# Shaping a minibinder for Schistosoma thiamin pyrophosphokinase 1

The target is thiamin pyrophosphokinase 1 from Schistosoma.

Target sequence: MSGGRFDHEMGLIKTLYETKKLTNIPLLLVSECSVTFLLDEGEHTIRASTGYEAQHVGLIPVGQPCQVTTTGLQWNLDNGTLSFDDIVSTSNRLLDEIVYIKCNRPLLFTMEYKNDMIN

Starting minibinder: QQEIYWLPFFKIARARRKYIRRLRKAKSHKEKEKALKKFLKDVQKVVNDHERKHGPKQILLKYPDPNGNRKAKYFTAQ

Backbone model:
């Protein structure tokens, strides 16, 4: 059962990358406790609502190392390198209503949300 | 450059929670199918409303069907 869930999640992540080849329309993967999407190379602004947002967010450099600059997170980067063989930004948090992310390669973004705020 | 607006996401998450609650309380497969139909309609409305206000967005939504199987479905404005 656990292996099937992991396999499914990796397949959905692959779908995010494949979809970018087909359209410029953003794809959001929405699950029970999280949202995941692929940030393309470039500059991004994330507008977060107060009180509903992330306990935890992740910036994950799938495939290749990424140069990343951020503001508005608990742990920010200033043209820092994220890579699986060194540093991955997990257990980060959205602190500001406006979060800025610049990346030189596609970067996977994931955010948890509070279930009690869904009511 | 992209802007990411979260309000439609929270509305979809709320609709999903209501659907799960209705599935748990349902006493028949017909009730479960009615709950699913309403859920998918609510999600489609959120996506349509978002496109009018903020431009197009695709949602790949994961949910359990009335038989308990995990499903994933695409939503775009109609």
């Amino acid at each position: 059962m656990s292996g099937g869930r992991f396999d499914h999640e990796m397949g959905l992540i692959k779908t995010l990358y494949e979809t970018k080849k087909l359209t410029n329309i953003p794809l959001l993967l929405v699950s029970e406790c999280s949202v995941t999407f692929l940030l393309d190379e470039g500059e991004h602004t994330i507008r977060a609502s107060t009180g509903y947002e992330a306990q935890h967010v992740g910036l994950i450099p799938v495939g290749q190392p990424c140069q990343v600059t951020t503001t508005g997170l608990q742990w920010n980067l200033d043209n820092g390198t994220l890579s699986f063989d060194d540093i991955v930004s997990t257990s980060n948090r959205l602190l500001d209503e406006i979060v800025y992310i610049k990346c030189n390669r596609p970067l996977l973004f994931t955010m948890e949300y509070k279930n009690d705020m869904i009511n | 450059q992209q802007e990411i607006y979260w309000l439609p996401f929270f509305k979809i998450a709320r609709a999903r929670r209501k659907y799960i609650r209705r599935l748990r309380k349902a006493k028949s497969h017909k009730e479960k199918e009615k709950a699913l139909k309403k859920f998918l309609k609510d999600v489609q409305k959120v996506v349509n409303d978002h496109e009018r206000k903020h431009g197009p967005k695709q949602i790949l939504l994961k949910y359990p069907d009335p038989n308990g199987n995990r499903k994933a479905k695409y939503f775009t404005a109609q």

Every structure and binding effect described here is computed, and none has been measured.

## The binder's strands and first helix

What happens when the binder takes Ile4 to Phe, Lys57 to Phe and Tyr74 to Ile together? The mutant is predicted to be neutral, so the starting design remains the reference, the best design so far and the basis for the next mutant. In the first strand, Phe4 still touches target Ile46, but loses target Phe37 and the backbone hydrogen bonds to target Thr45 and Arg47. The binder's Phe57, in a loop, only grazes the target, and its third-strand Ile74 gives up target Leu27. New packing elsewhere, including binder Leu7 against target Thr50, may offset these losses.

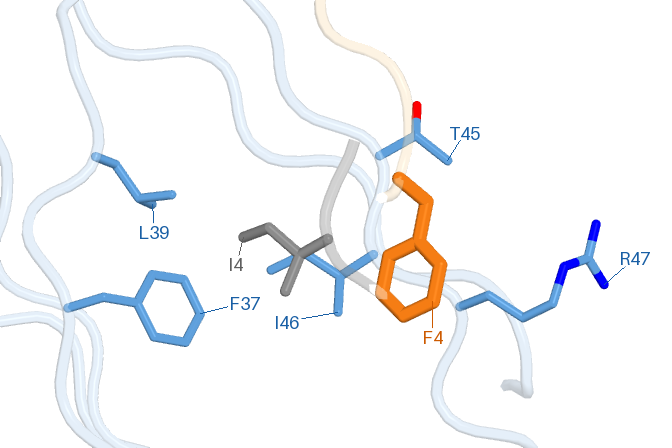
Binder Ile4 to Phe near target Phe37 and Ile46, with the old side chain gray, the new one orange and target residues blue. Only one of the repeated predictions is pictured each time, with dashes for its possible hydrogen bonds; a bond that most other predictions lack is treated as absent in the text.

Does moving a side chain's branch point matter, as in binder Leu60 to Ile? Predicted affinity rises, and this mutant becomes the reference. Both residues hold the second strand to target Leu28 and Val30 through backbone hydrogen bonds. Leucine rests against target Leu29, while isoleucine also reaches target Leu12 and Leu27, probably burying more of this hydrophobic patch.

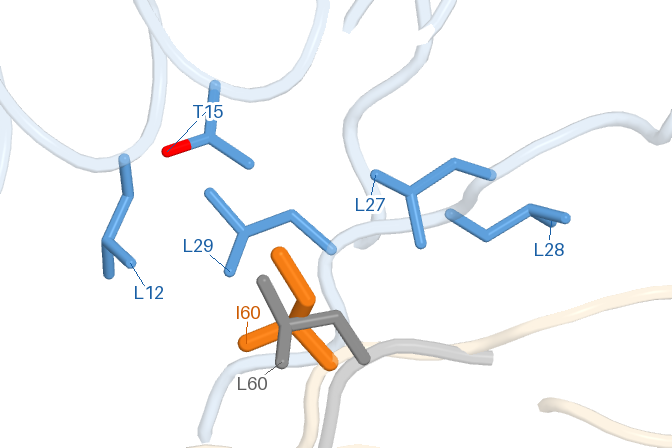
Binder Leu60 to Ile among target Leu12, Leu27 and Leu29.

What about Arg21 to Ile in the binder's first helix? Predicted binding is about the same, and the substitution is set aside. Neither side chain makes lasting contact with the target, which may be why losing the charge matters so little.

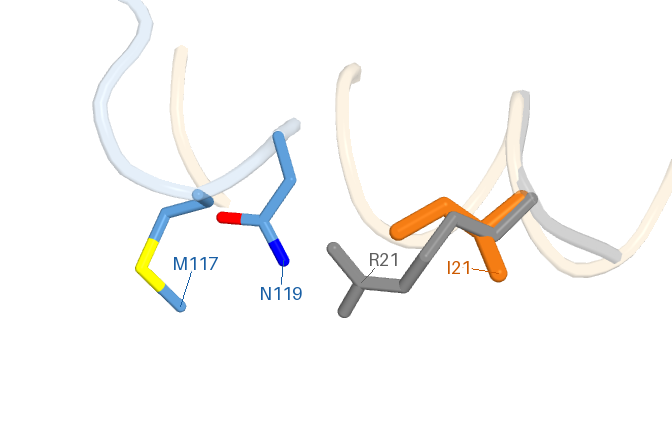
Binder Arg21 to Ile, with target Met117 and Asn119.

How does Tyr5 to Val fare in the binder's first strand? It comes out ahead in the prediction and is carried forward. Neither residue steadily touches the target, although binder Ile60 gains a contact with target Thr15. Valine branches close to the backbone and generally suits strands, so it may help indirectly by steadying this one.

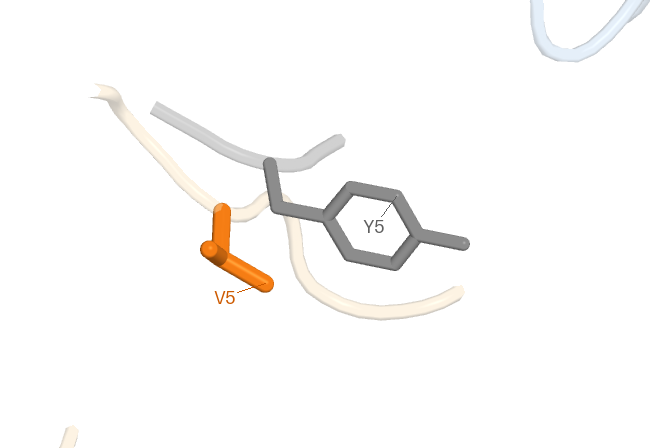
Binder Tyr5 to Val, with no target residue close enough to draw.

## The second strand

What follows from pairing Ile59 to Trp with Lys62 to His in the binder? Predicted affinity falls sharply, and neither substitution is kept. In the reference, Ile59 lies against target Leu28 and Val30, while Lys62 forms a salt bridge with target Glu9 and touches target Leu12, Leu29 and Ser31. The mutant cannot be placed reliably on the target. Tryptophan may be too bulky, and the shorter, mostly uncharged histidine is a poor replacement in a salt bridge, but their effects cannot be separated.

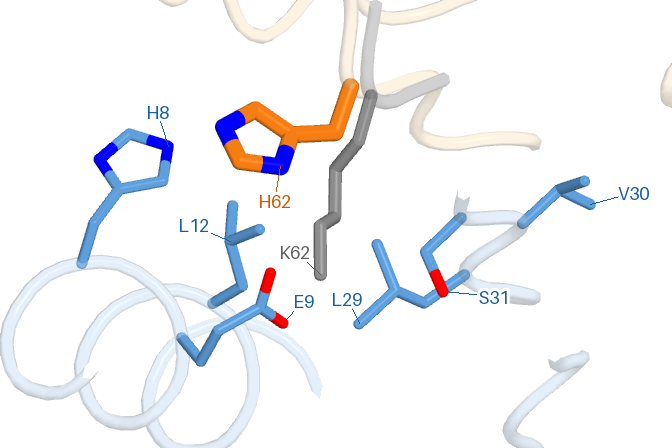
Binder Lys62 to His near target Glu9, Leu12 and Leu29.

And binder Gln58 to Ser, in the same strand? This mutant comes out far behind in the prediction and is dropped. Glutamine stretches along target Ile25 and Leu27 while its backbone bonds to target Pro26 and Leu28. With serine, no dependable bound arrangement emerges. Serine could in principle make the same backbone bonds, which suggests that glutamine's longer side chain helps seat the strand.

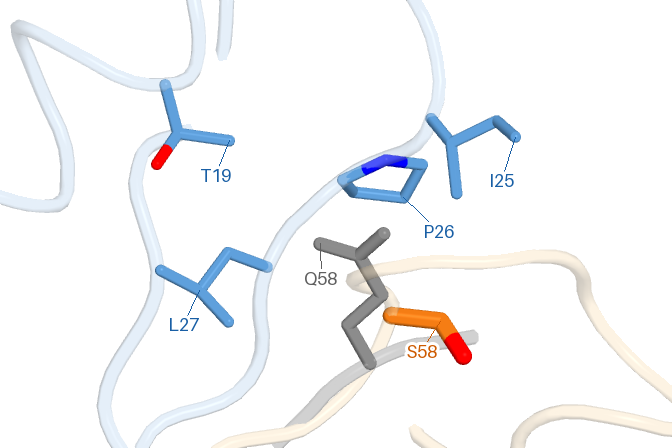
Binder Gln58 to Ser beside target Ile25, Pro26 and Leu27.

What does binder Ile59 to Phe do? It is predicted to impair binding, so isoleucine stays. The ring keeps the contact with target Leu28 but loses target Val30. Both side chains are hydrophobic, so shape is the likelier explanation: a compact, branched residue seems to fit better than a flat ring.

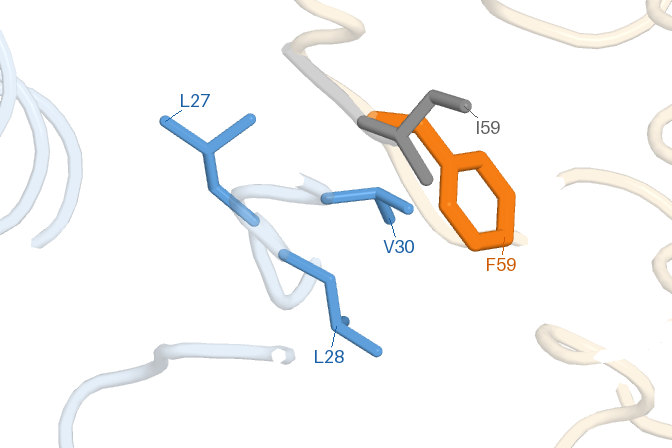
Binder Ile59 to Phe, with target Leu28 and Val30.

## The first helix and the strands that pair with the target

How do binder Trp6 to Phe and Lys57 to Val behave together? The mutant is predicted to bind more tightly and takes over as the reference. In the first helix, Trp6 touches target Phe37, Ile46 and Met111. The smaller Phe6 keeps these and adds target Val35, Ala48 and Phe109. In the binder's loop, Val57 meets target Leu28 just as lysine does. A better fit in the hydrophobic pocket is plausible, though either substitution could contribute.

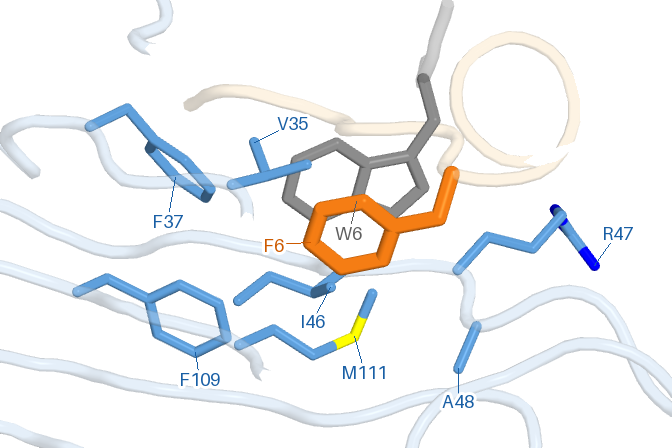
Binder Trp6 to Phe among target Val35, Phe37, Ile46 and Met111.

Where does binder Ile59 to Tyr land? It comes out behind in the prediction and is not retained. In this reference, isoleucine contacts target Val30, whereas tyrosine contacts target Leu28 instead. As with phenylalanine, a ring here goes with the loss of target Val30, which supports the argument from shape.

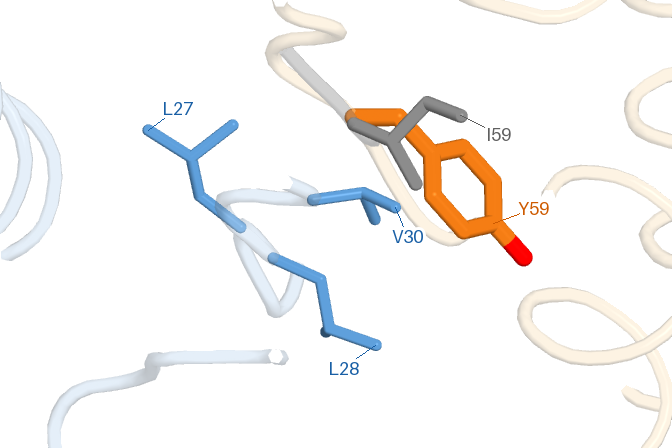
Binder Ile59 to Tyr beside target Leu27, Leu28 and Val30.

What is the effect of Arg14 to Ser in the binder's first helix? Predicted affinity holds steady, and the reference is unchanged. Both residues only brush target Ile118, so arginine's length and charge appear to add little.

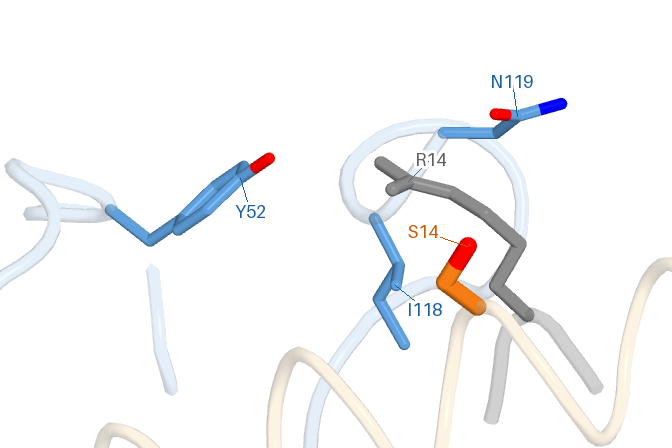
Binder Arg14 to Ser, with target Tyr52, Ile118 and Asn119.

What if the binder's first strand gets a shorter acid, Glu3 to Asp? The substitution is predicted to be neutral and is left out. Glutamate forms a salt bridge with target Arg47, while aspartate merely skims target Thr45. That bridge seems dispensable, as ion pairs often are when water competes for the charges.

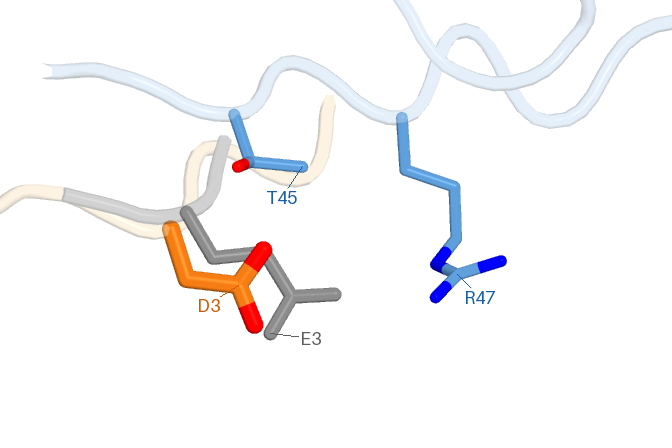
Binder Glu3 to Asp near target Thr45 and Arg47.

What comes of combining binder Gln2 to Leu, Ile59 to Met and Ile60 to Leu? This mutant is predicted to bind more weakly, and the reference stands. Binder Leu2 keeps its backbone bond to target Thr45 and adds packing against target Pro26, Phe37 and His44. Binder Met59 touches target Leu28 as well as Val30, but binder Leu60 loses target Leu12 and Leu27. That loss, or methionine's flexibility, may outweigh the added contacts, though no single substitution can be blamed.

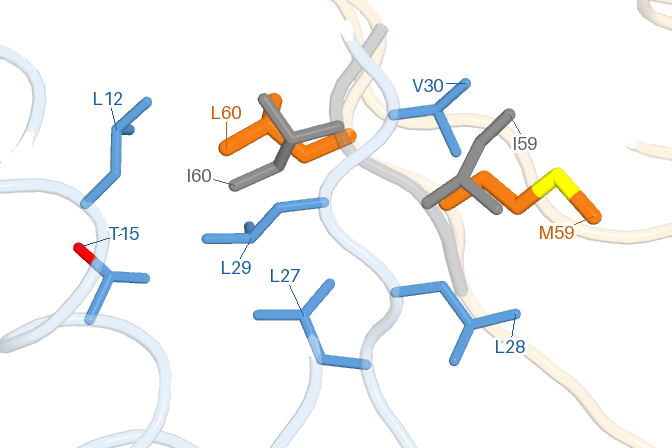
Binder Ile60 to Leu and Ile59 to Met, with target Leu12 and Leu27 through Val30.

## In and around the second strand

How does the binder respond to Pro64 to Arg in its second strand? The change is predicted to be beneficial and joins the reference. Neither residue has a stable target contact, while binder Phe9 gains one with target Met111. Proline lacks the backbone NH that strands use for hydrogen bonding, so replacing it may help the binder's own structure.

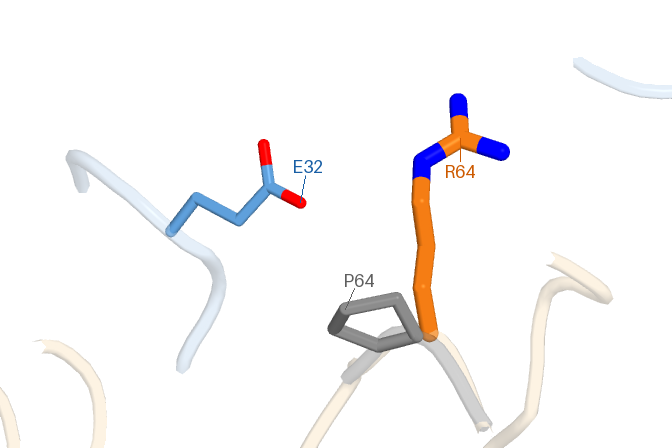
Binder Pro64 to Arg, with target Glu32.

What about another binder proline, with Pro56 to Val? Predicted affinity falls, so this proline remains. Both residues sit against target Ile25 from the loop before the second strand, and the contacts do not explain the result. Proline's rigidity may help shape the loop.

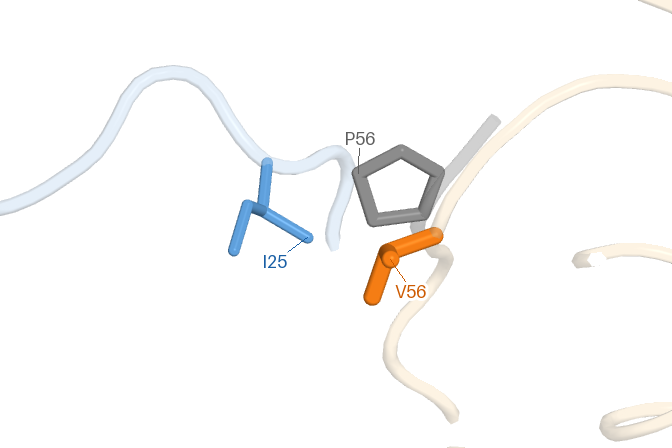
Binder Pro56 to Val beside target Ile25.

What do binder Phe6 to Leu, Ile60 to Leu and Ala72 to Val do as a set? They are predicted to improve binding, and all three are carried forward. Binder Phe6 no longer holds a steady contact in the model of the current reference, whereas Leu6 nestles against target Phe37, Ile46, Ala48 and Met111 and makes a backbone bond to target Arg47.

Binder Leu60 keeps target Leu27 and Leu29 and trades target Leu12 for Thr15. From the binder's third strand, Val72 reaches target Leu12, which alanine does not. Valine may thus cover what leucine leaves open, but the gain belongs to the set as a whole.

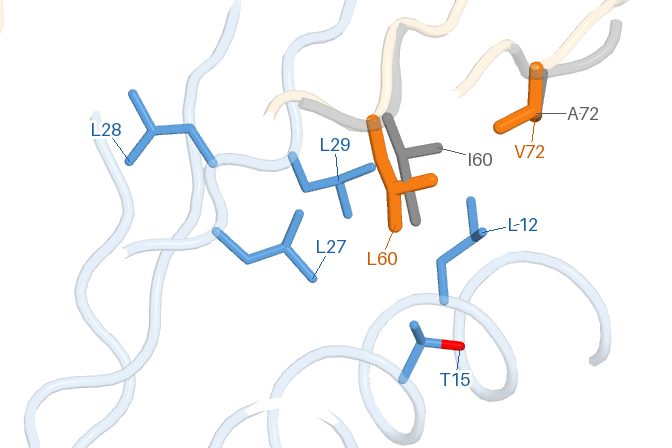
Binder Ile60 to Leu and Ala72 to Val among target Leu12, Thr15, Leu27 and Leu29.

## The first strand, first helix and third strand

What does Ile4 to Tyr bring to the binder's first strand? It comes out level in the prediction, and isoleucine is retained. Tyrosine preserves the backbone pairing and the contact with target Phe37. It adds packing with target Pro26, Leu39 and Ile46, plus hydrogen bonds to target Lys20 and the backbone of target Leu38. The cost of pulling polar groups out of water may cancel these gains.

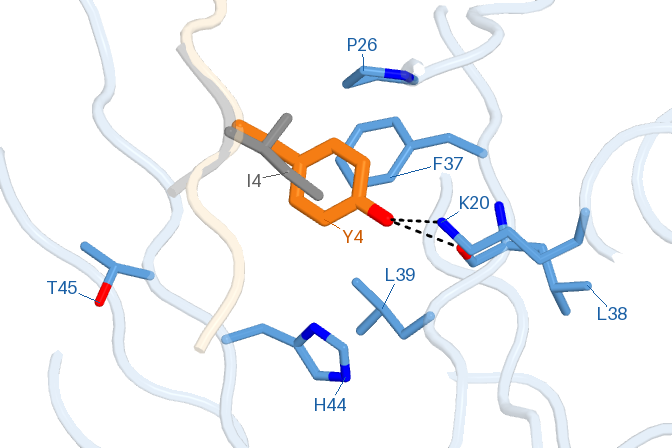
Binder Ile4 to Tyr near target Lys20, Pro26, Phe37 and Leu39.

How does Phe10 to Leu play out in the binder's first helix? Predicted binding hardly moves, so the reference keeps phenylalanine. Leucine still touches target Tyr52 and exchanges target Met111 for Ser49, while binder Arg17 picks up target Ile118. Either hydrophobic side chain seems adequate here.

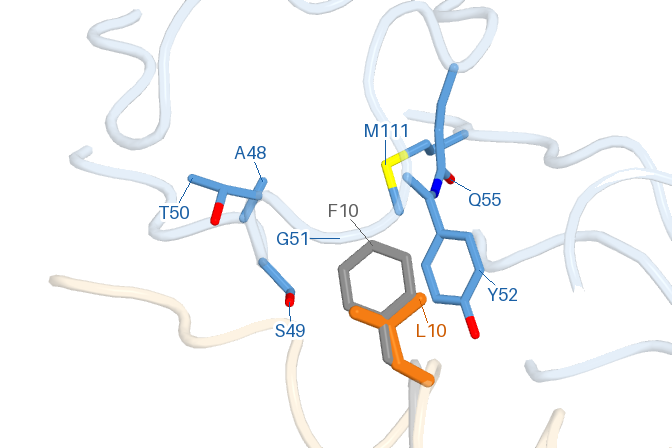
Binder Phe10 to Leu, with target Ser49, Tyr52 and Met111.

What happens when binder Arg14 to Ser is joined by Arg70 to Glu? The pair is predicted to be neutral and is not adopted. Binder Ser14 loses arginine's faint contacts with target Ile118 and Asn119. In the third strand, a negative charge might be expected to attract target Arg5, but both the old and new residues only graze it, probably too loosely to matter.

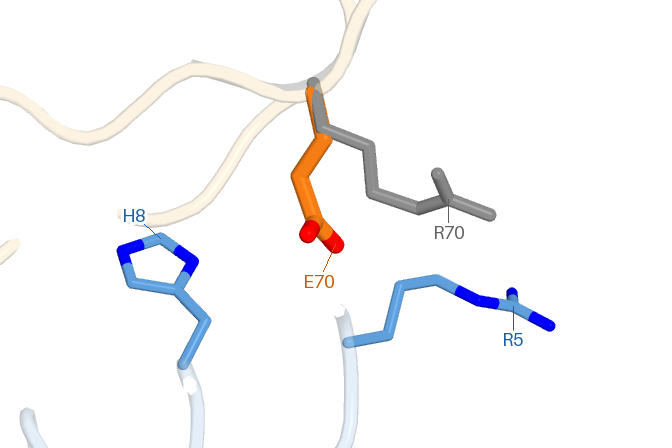
Binder Arg70 to Glu near target Arg5 and His8.

## The interface as a whole

The best design overall is the reference that results from Phe6 to Leu, Ile60 to Leu and Ala72 to Val. It comes out far ahead of the start in the prediction, with a confidently modelled interface. Its net substitutions are Tyr5 to Val, Trp6 to Leu, Lys57 to Val, Pro64 to Arg and Ala72 to Val.

Final minibinder: QQEIVLLPFFKIARARRKYIRRLRKAKSHKEKEKALKKFLKDVQKVVNDHERKHGPVQILLKYRDPNGNRKVKYFTAQ

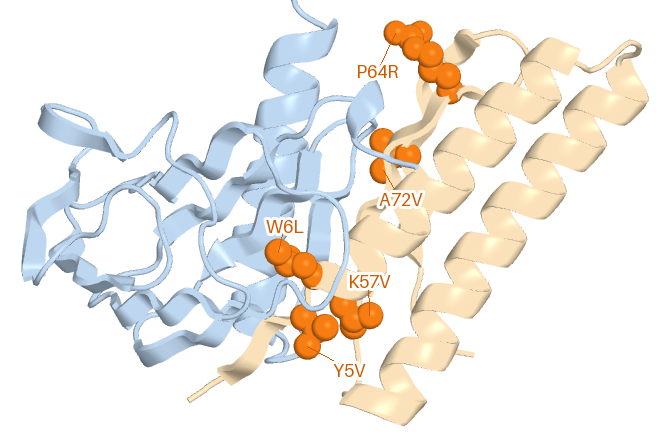
The final complex, with the target pale blue, the binder pale orange and side chains that differ from the start as orange spheres.

The predictions favor a binder that pairs two strands with the target's backbone, one along target Glu43 to Arg47 and the other along target Pro26 to Val30. Binder position 6 suits a hydrophobic residue for the pocket lined by target Phe37, Ile46 and Met111, with phenylalanine and leucine each appearing in a favored combination. At binder position 60, isoleucine beats leucine in isolation, though leucine works in a set where binder Val72 covers target Leu12. Binder Val5 and Arg64 are favored without steady contacts of their own, while binder positions 3, 4, 10, 14, 21 and 70 tolerate the changes tried.

Along the binder's second strand and the loop leading into it, the predictions favor rigid Pro56, long Gln58, compact and branched Ile59 and, less certainly, positive Lys62 facing target Glu9. They argue against valine at 56, a side chain as short as serine at 58, and aromatic rings at 59.